The target is a bacterial DUF3052 domain containing protein.

Target sequence: MSGPPTAGYSGKPLWQKLGLAPGLRVHLRGFPPAGYPALTGLAAADLNLVGPRAAFDLAHVFATRAAALAQALAALDPRLPPAGTLWVSWPKRSAGTDTDITEDTIRTLALPLGLVDVKVCAVDALWSGLKLVRRKALRPR

Starting nanobody, numbered sequentially along the chain: QLQLVESGGGLVQAGGSMRLSCAASRNISTYLVGWHRQAPGKQRELVAKIGKDYTHYADSVKGRFTISRDNTKNTVYLQMNSLKVEDTAVYYCAALDLRRIKLYWGQGTQVTVSS

In silico complex, binder last:
Amino acid sequence: MSGPPTAGYSGKPLWQKLGLAPGLRVHLRGFPPAGYPALTGLAAADLNLVGPRAAFDLAHVFATRAAALAQALAALDPRLPPAGTLWVSWPKRSAGTDTDITEDTIRTLALPLGLVDVKVCAVDALWSGLKLVRRKALRPR
Amino acid sequence: QLQLVESGGGLVQAGGSMRLSCAASRNISTYLVGWHRQAPGKQRELVAKIGKDYTHYADSVKGRFTISRDNTKNTVYLQMNSLKVEDTAVYYCAALDLRRIKLYWGQGTQVTVSS
């Protein structure tokens, strides 16, 4: 019996924090597919990593360069379902990776696409994550 | 230094039509361009956007509004048909340079739809 690995302070596994579920169509970009089960704690048999042109419910984009991220988001935006989610991961400062991406970079890209950030989480020791969803037409108070 | 100038706003009766123009000071053919609107007391919302190979619309305007681009004039248009009172807002043009990660805004044009 294997329980899901925990990620972060809450004790919840990363796949729960990301909103992954068995059968969910996942577009993965910029991270090795073979390593994604270990990263998320969801078994490979339960992950549905779809091909680059296939329809998806959730996208997870890993990037270190703002220009590459911009092109990825612009390409994925027209394909994102209304209830779909788009996770962006970029290097933590502690990772030592040369990056020009900050949280503000992602927000600057999200605004003209009609996307809003709704959640931040640590993905692992090297990567931060920011969840983007479509902005709703009506805003409750 | 990209400048965007919106025009074409004004007063229109419900059910009417109006076309907004966003004139750019230089070539924006590779930019992601969008129309946003802000009604009094509301947050600014994306209405329509146009990329290289696609358009996308907010659900509230789909089928009524059409975004288009004329790259020879560096101009993006928003054709608004079947206007409703809830379409009343200041409409802003925004252009995103995907290479430099720079977002440019126009000053806005008022659209008022009377019942």
């Amino acid at each position: 019996m294997s329980g899901p690995p925990t990620a972060g302070y809450s004790g919840k596994p990363l796949w729960q924090k990301l909103g992954l579920a068995p059968g969910l169509r996942v577009h993965l970009r910029g991270f090795p597919p073979a390593g994604y089960p270990a990263l998320t704690g969801l078994a490979a048999a339960d992950l549905n990593l779809v091909g680059p042109r296939a329809a998806f419910d959730l996208a997870h984009v890993f990037a270190t360069r703002a220009a590459a991220l911009a092109q990825a988001l612009a390409a994925l935006d027209p394909r994102l379902p209304p209830a779909g989610t788009l996770w962006v991961s970029w290097p933590k400062r502690s990772a030592g990776t040369d990056t020009d991406i900050t949280e503000d970079t992602i927000r600057t890209l999200a605004l003209p696409l009609g996307l809003v950030d709704v959640k931040v989480c640590a993905v692992d020791a090297l990567w931060s994550g920011l969840k983007l969803v479509r902005r709703k037409a009506l805003r409750p108070r | 230094q990209l400048q965007l100038v919106e025009s074409g706003g004004g007063l229109v009766q419900a059910g009417g039509s109006m076309r907004l123009s966003c004139a750019a000071s230089r070539n924006i053919s590779t930019y992601l361009v969008g129309w946003h609107r802000q009604a009094p007391g509301k947050q600014r919302e994306l209405v329509a956007k146009i990329g290289k190979d696609y358009t996308h619309y907010a659900d509230s305007v789909k089928g009524r509004f059409t975004i288009s681009r004329d790259n020879t004039k560096n101009t993006v248009y928003l054709q608004m048909n079947s206007l409703k009172v809830e379409d009343t807002a200041v409409y802003y043009c925004a252009a995103l340079d995907l290479r430099r990660i720079k977002l440019y805004w126009g000053q806005g044009t008022q659209v008022t739809v009377s019942s």

All structures and binding changes here are computed, not measured, and reflect how a structure prediction model rates each variant's interface.

The binder's Ile101, in CDR3, rests against the target's Ala66 and Leu109. What happens if we mutate isoleucine 101 to threonine?

Result: Predicted binding is essentially unchanged, and the starting design remains the template, the best design so far on which each step builds. Threonine touches the same two residues, probably because it shares isoleucine's branch at the beta carbon.

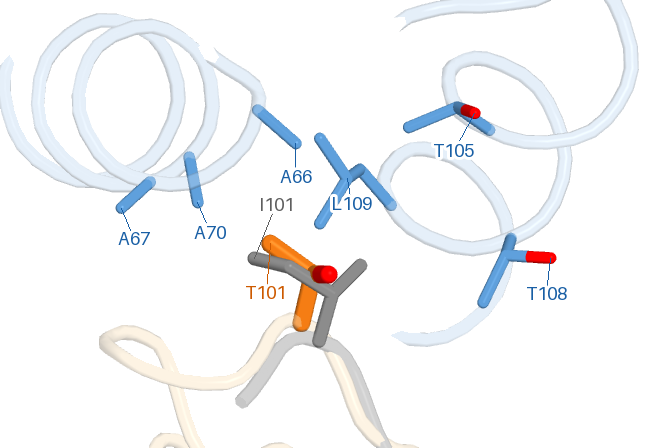
Isoleucine 101 to threonine, with the old side chain gray, the new one orange and target residues, including Ala66 and Leu109, blue. Each close-up shows one of several predicted models, with close polar atoms joined by dashes; some don't hold up in repeat predictions, and the text doesn't count them.

Stay with that contact to the target's Ala66 and Leu109. How does isoleucine 101 to leucine fare?

Result: Predicted binding is far weaker, and the model cannot place the binder with confidence. Leucine has the same atoms but branches one carbon farther out, which suggests that shape matters more here than hydrophobicity.

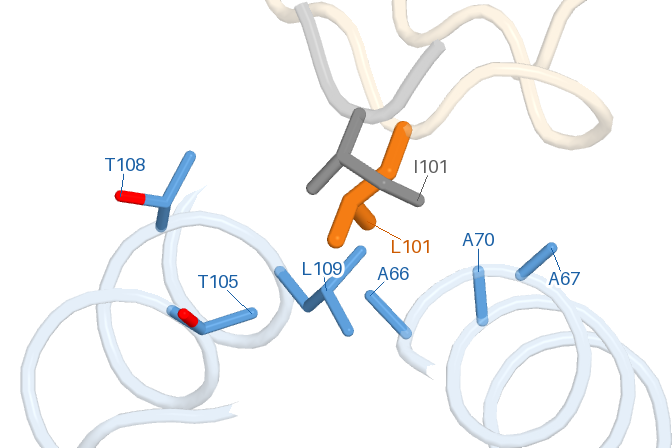
Isoleucine 101 to leucine, beside the target's Ala66, Thr108 and Leu109.

In the binder's CDR2, Tyr54 hydrogen-bonds to the target's Asp77 and lies against its Pro78. What would you expect from tyrosine 54 to lysine?

Result: The variant scores far below the template and has no reliable docked position. Lysine could in principle pair with an aspartate, but its flexible chain apparently cannot stand in for the ring and its hydroxyl.

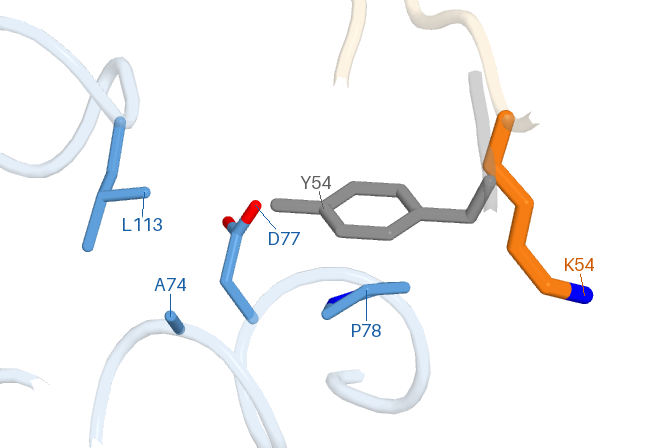
Tyrosine 54 to lysine, near the target's Asp77 and Pro78.

Back in CDR3, what does isoleucine 101 to tyrosine do where the binder meets the target's Ala66 and Leu109?

Result: By the model, this variant is far less likely to bind. Its placement is too uncertain to read contacts from, though a long aromatic side chain may simply not fit.

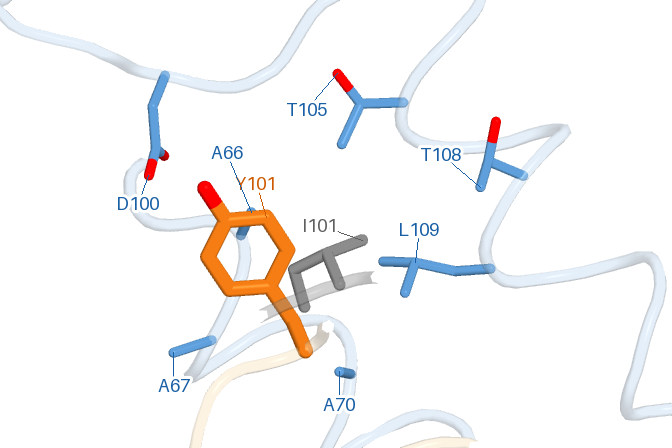
Isoleucine 101 to tyrosine, with the target's Ala66, Asp100, Thr105 and Leu109.

The binder's Leu32, in CDR1, sits on the target's Pro112 and Leu113. What follows from mutating leucine 32 to alanine?

Result: Predicted affinity is much lower, and no dependable complex emerges. A methyl group is probably too short to cover this nonpolar patch at the end of a target helix.

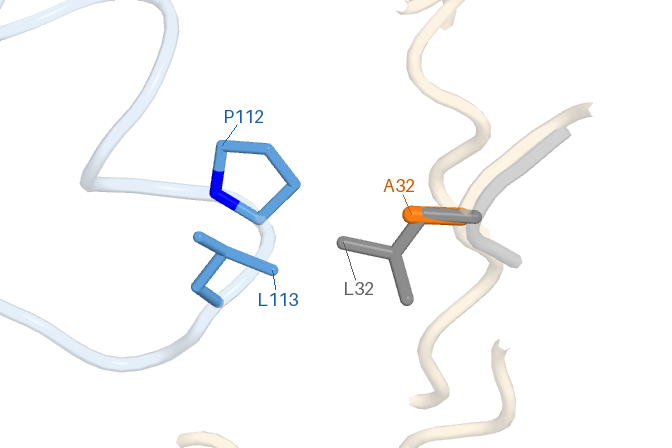
Leucine 32 to alanine, facing the target's Pro112 and Leu113.

The binder's Gly51, in CDR2, has no consistent contact with the target. How does the model respond to glycine 51 to phenylalanine?

Result: Predicted binding is far stronger, and this variant becomes the template. The new ring lies against the target's Ala74. Meanwhile the binder's Tyr54 loses its hydrogen bond to the target's Asp77, and the binder's His56 no longer packs against the target's Arg134. Burying nonpolar helix surface, where glycine offers no side chain, plausibly outweighs both losses.

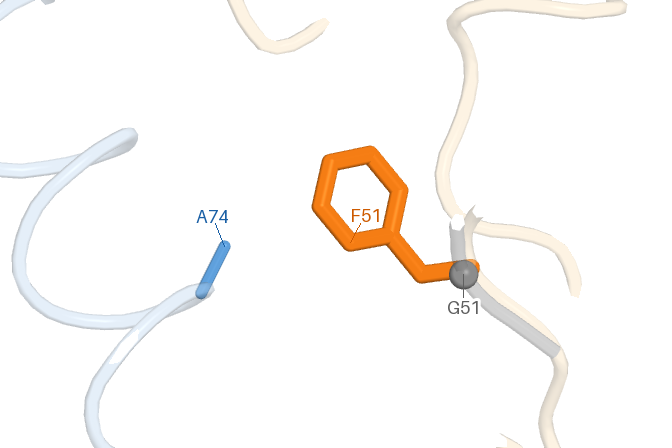
Glycine 51 to phenylalanine, next to the target's Ala74.

The binder's Arg99, in CDR3, only grazes the target's Ala67. Does reversing its charge, arginine 99 to glutamate, matter?

Result: The variant scores about level with the template, so the mutation is not kept. Glutamate makes the same glancing contact, suggesting that this position is too peripheral for its charge to count.

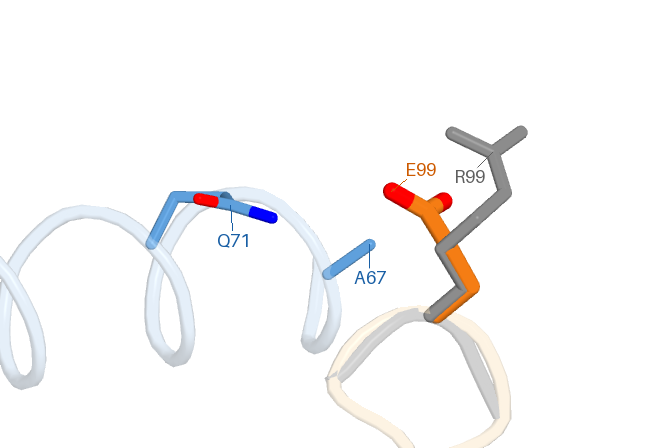
Arginine 99 to glutamate, near the target's Ala67 and Gln71.

With Phe51 in place, the binder's Tyr54 still leans on the target's Pro78. What comes of tyrosine 54 to glycine?

Result: Predicted binding is reduced. Glycine makes no lasting contact, and the binder's Leu98 also loses its packing against the target's Ala74. The ring seems useful even without its hydrogen bond, perhaps because it steadies the binder's seating.

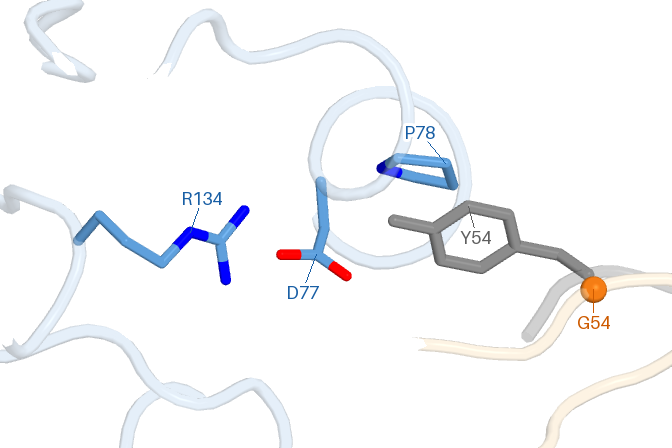
Tyrosine 54 to glycine, with the target's Asp77, Pro78 and Arg134.

Take the same contact with the target's Pro78. What if the mutation is tyrosine 54 to glutamate?

Result: Predicted affinity is lower than the template's. Glutamate only brushes Pro78. Since lysine, glycine and glutamate all fall short, the likeliest common cause is the missing aromatic face, a good partner for a proline ring.

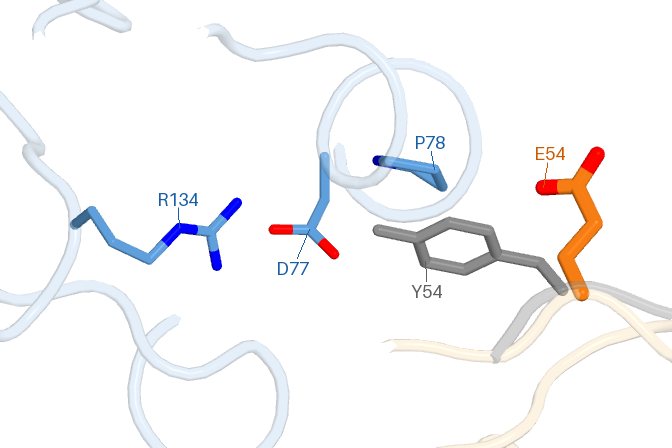
Tyrosine 54 to glutamate, with the target's Asp77, Pro78 and Arg134.

In the current template, the binder's Ile101 touches the target's Thr108 as well as Ala66 and Leu109. Where does isoleucine 101 to tryptophan land?

Result: It scores far below the template, without a trustworthy binding position. Of the replacements tried here, only threonine is tolerated, so the site appears to suit a compact, beta-branched side chain.

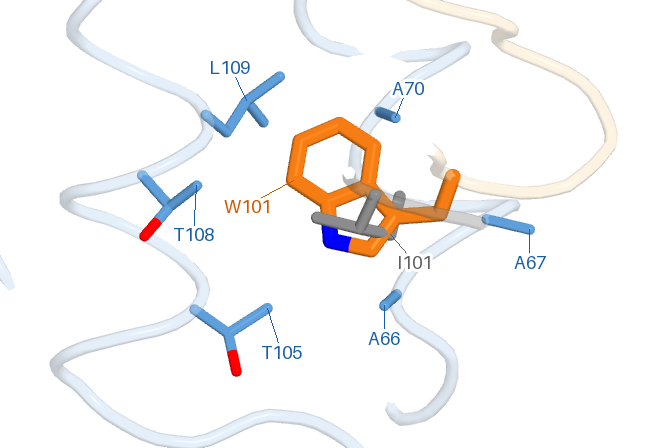
Isoleucine 101 to tryptophan, among the target's Ala66, Thr108 and Leu109.

The binder's Leu32 still covers the target's Pro112 and Leu113. What does leucine 32 to glycine do on this template?

Result: Predicted binding is sharply reduced, and the model is unsure where the binder sits. As with alanine, the probable cause is lost hydrophobic packing, for which Phe51 does not seem to compensate.

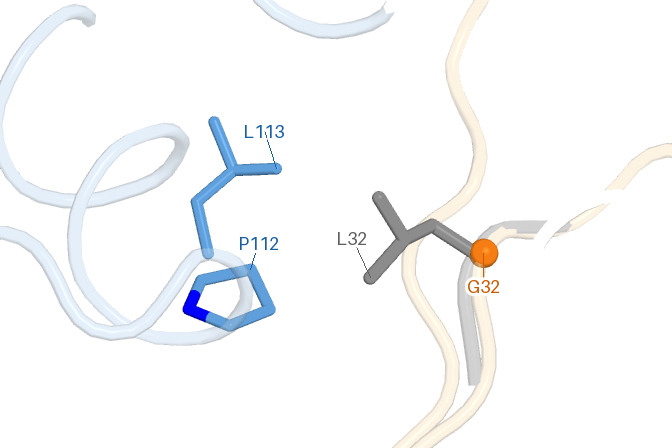
Leucine 32 to glycine, with the variant overlaid on the template's pose beside the target's Pro112 and Leu113.

The binder's Leu96, in CDR3, nestles against the target's Leu109 and Pro112. What is your guess for leucine 96 to phenylalanine?

Result: The model makes this variant much less likely to bind. Phenylalanine touches the same two residues, and the binder's His56 regains its packing against the target's Arg134. These contacts do not explain the drop, although the larger, flat ring may fit less well.

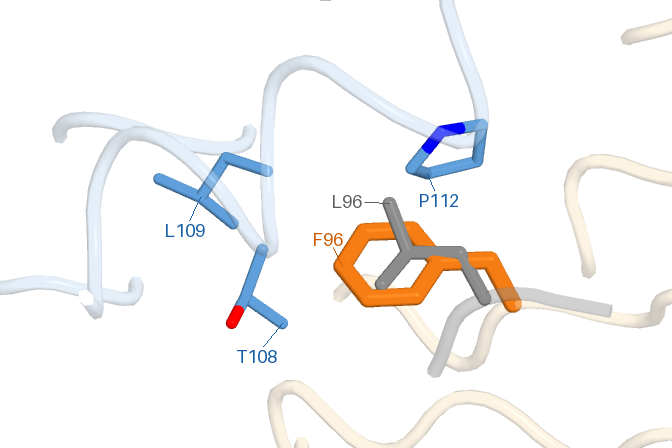
Leucine 96 to phenylalanine, by the target's Thr108, Leu109 and Pro112.

Farther along CDR3, the binder's Leu103 contacts the target's Leu111 and Pro112. How does leucine 103 to aspartate turn out?

Result: Predicted binding is much weaker, and the modelled arrangement becomes unreliable. A short, charged side chain is costly to take out of water, and these nonpolar partners presumably offer it little in return.

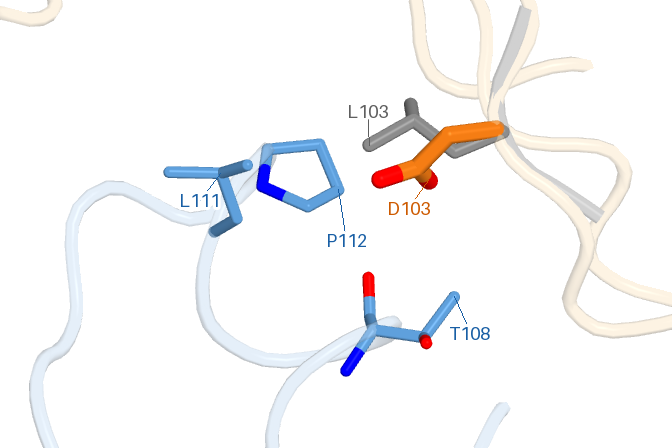
Leucine 103 to aspartate, with the variant overlaid on the template's pose near the target's Thr108, Leu111 and Pro112.

In the template, the binder's His56 in CDR2 makes only marginal contact with the target's Arg134. What changes with histidine 56 to glutamine?

Result: Predicted binding is improved, and Gln56 joins Phe51 in the template. Glutamine hydrogen-bonds to Arg134, and a backbone-to-backbone hydrogen bond appears between the binder's framework Asp59 and the target's Ala137. The amide oxygen is a good acceptor for arginine, and the flexible side chain probably reaches it more easily than histidine does.

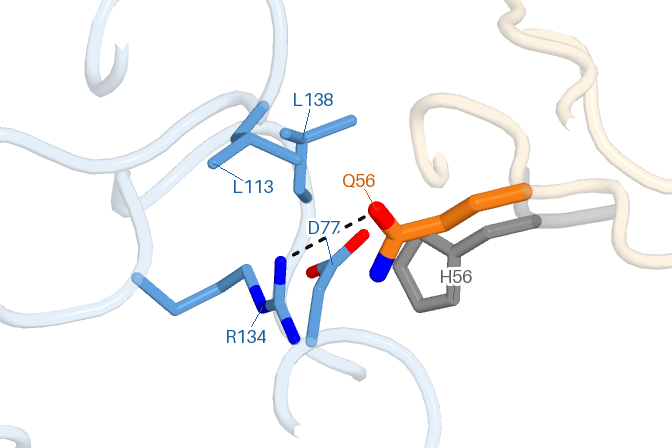
Histidine 56 to glutamine, with the target's Asp77, Leu113, Arg134 and Leu138.

Nearby in CDR2, the binder's Ala58 scarcely reaches the target's Ala137 and Leu138. What does a step from alanine 58 to leucine bring?

Result: Predicted affinity is higher, and the mutation is carried into the template. Leucine packs against both residues, so its longer nonpolar side chain likely fills space that alanine leaves open.

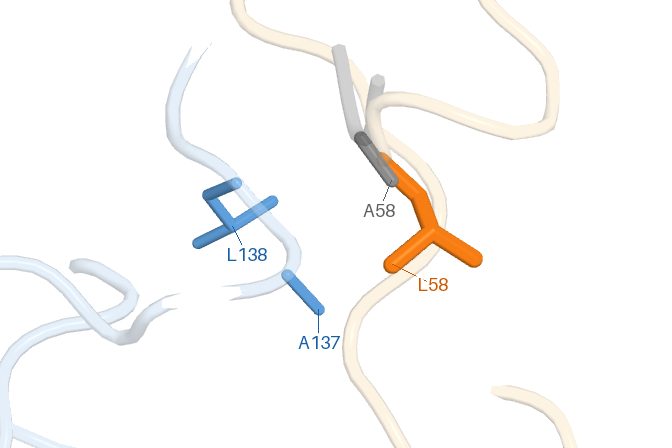
Alanine 58 to leucine, beside the target's Ala137 and Leu138.

The best design overall combines glycine 51 to phenylalanine, histidine 56 to glutamine and alanine 58 to leucine. Its predicted binding is far stronger than the starting nanobody's, and its interface is modelled with confidence.

Final sequence: QLQLVESGGGLVQAGGSMRLSCAASRNISTYLVGWHRQAPGKQRELVAKIFKDYTQYLDSVKGRFTISRDNTKNTVYLQMNSLKVEDTAVYYCAALDLRRIKLYWGQGTQVTVSS

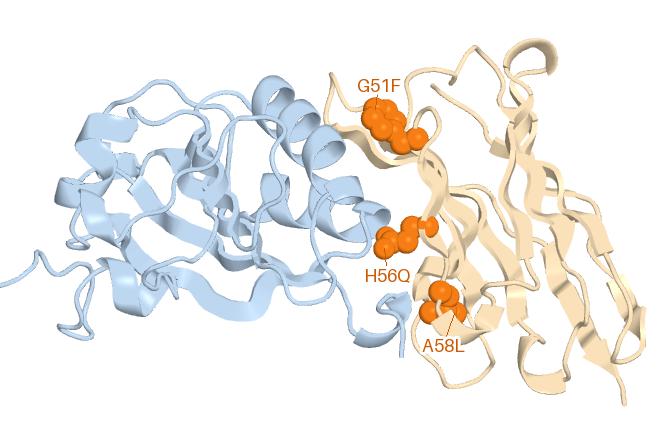
The whole final complex, with the target pale blue, the binder pale orange and the mutated side chains Phe51, Gln56 and Leu58 as orange spheres.

So what does this target want from a binder? The predictions favor closely fitted nonpolar side chains around the target's Leu109, Pro112 and Leu113. The binder supplies these with leucines at 32, 96 and 103, plus isoleucine at 101, where the similarly branched threonine serves about as well. Its Leu98 covers the target's Ala70 and Ala74, while its Lys49 forms a salt bridge with the target's Asp77 and a hydrogen bond to the target's Leu113 backbone, though no step tests either position.

In the binder's CDR2, the predictions favor aromatic rings at 51 and 54 against the target's Ala74 and Pro78, an amide at 56 for the target's Arg134, and leucine at 58 for the target's Ala137 and Leu138. Each gain comes at a position that has little or no contact in the preceding template. The model disfavors shrinking the binder's Leu32, replacing its Tyr54 with glycine or a charged residue, and placing phenylalanine at 96, aspartate at 103, or leucine or a large aromatic at 101.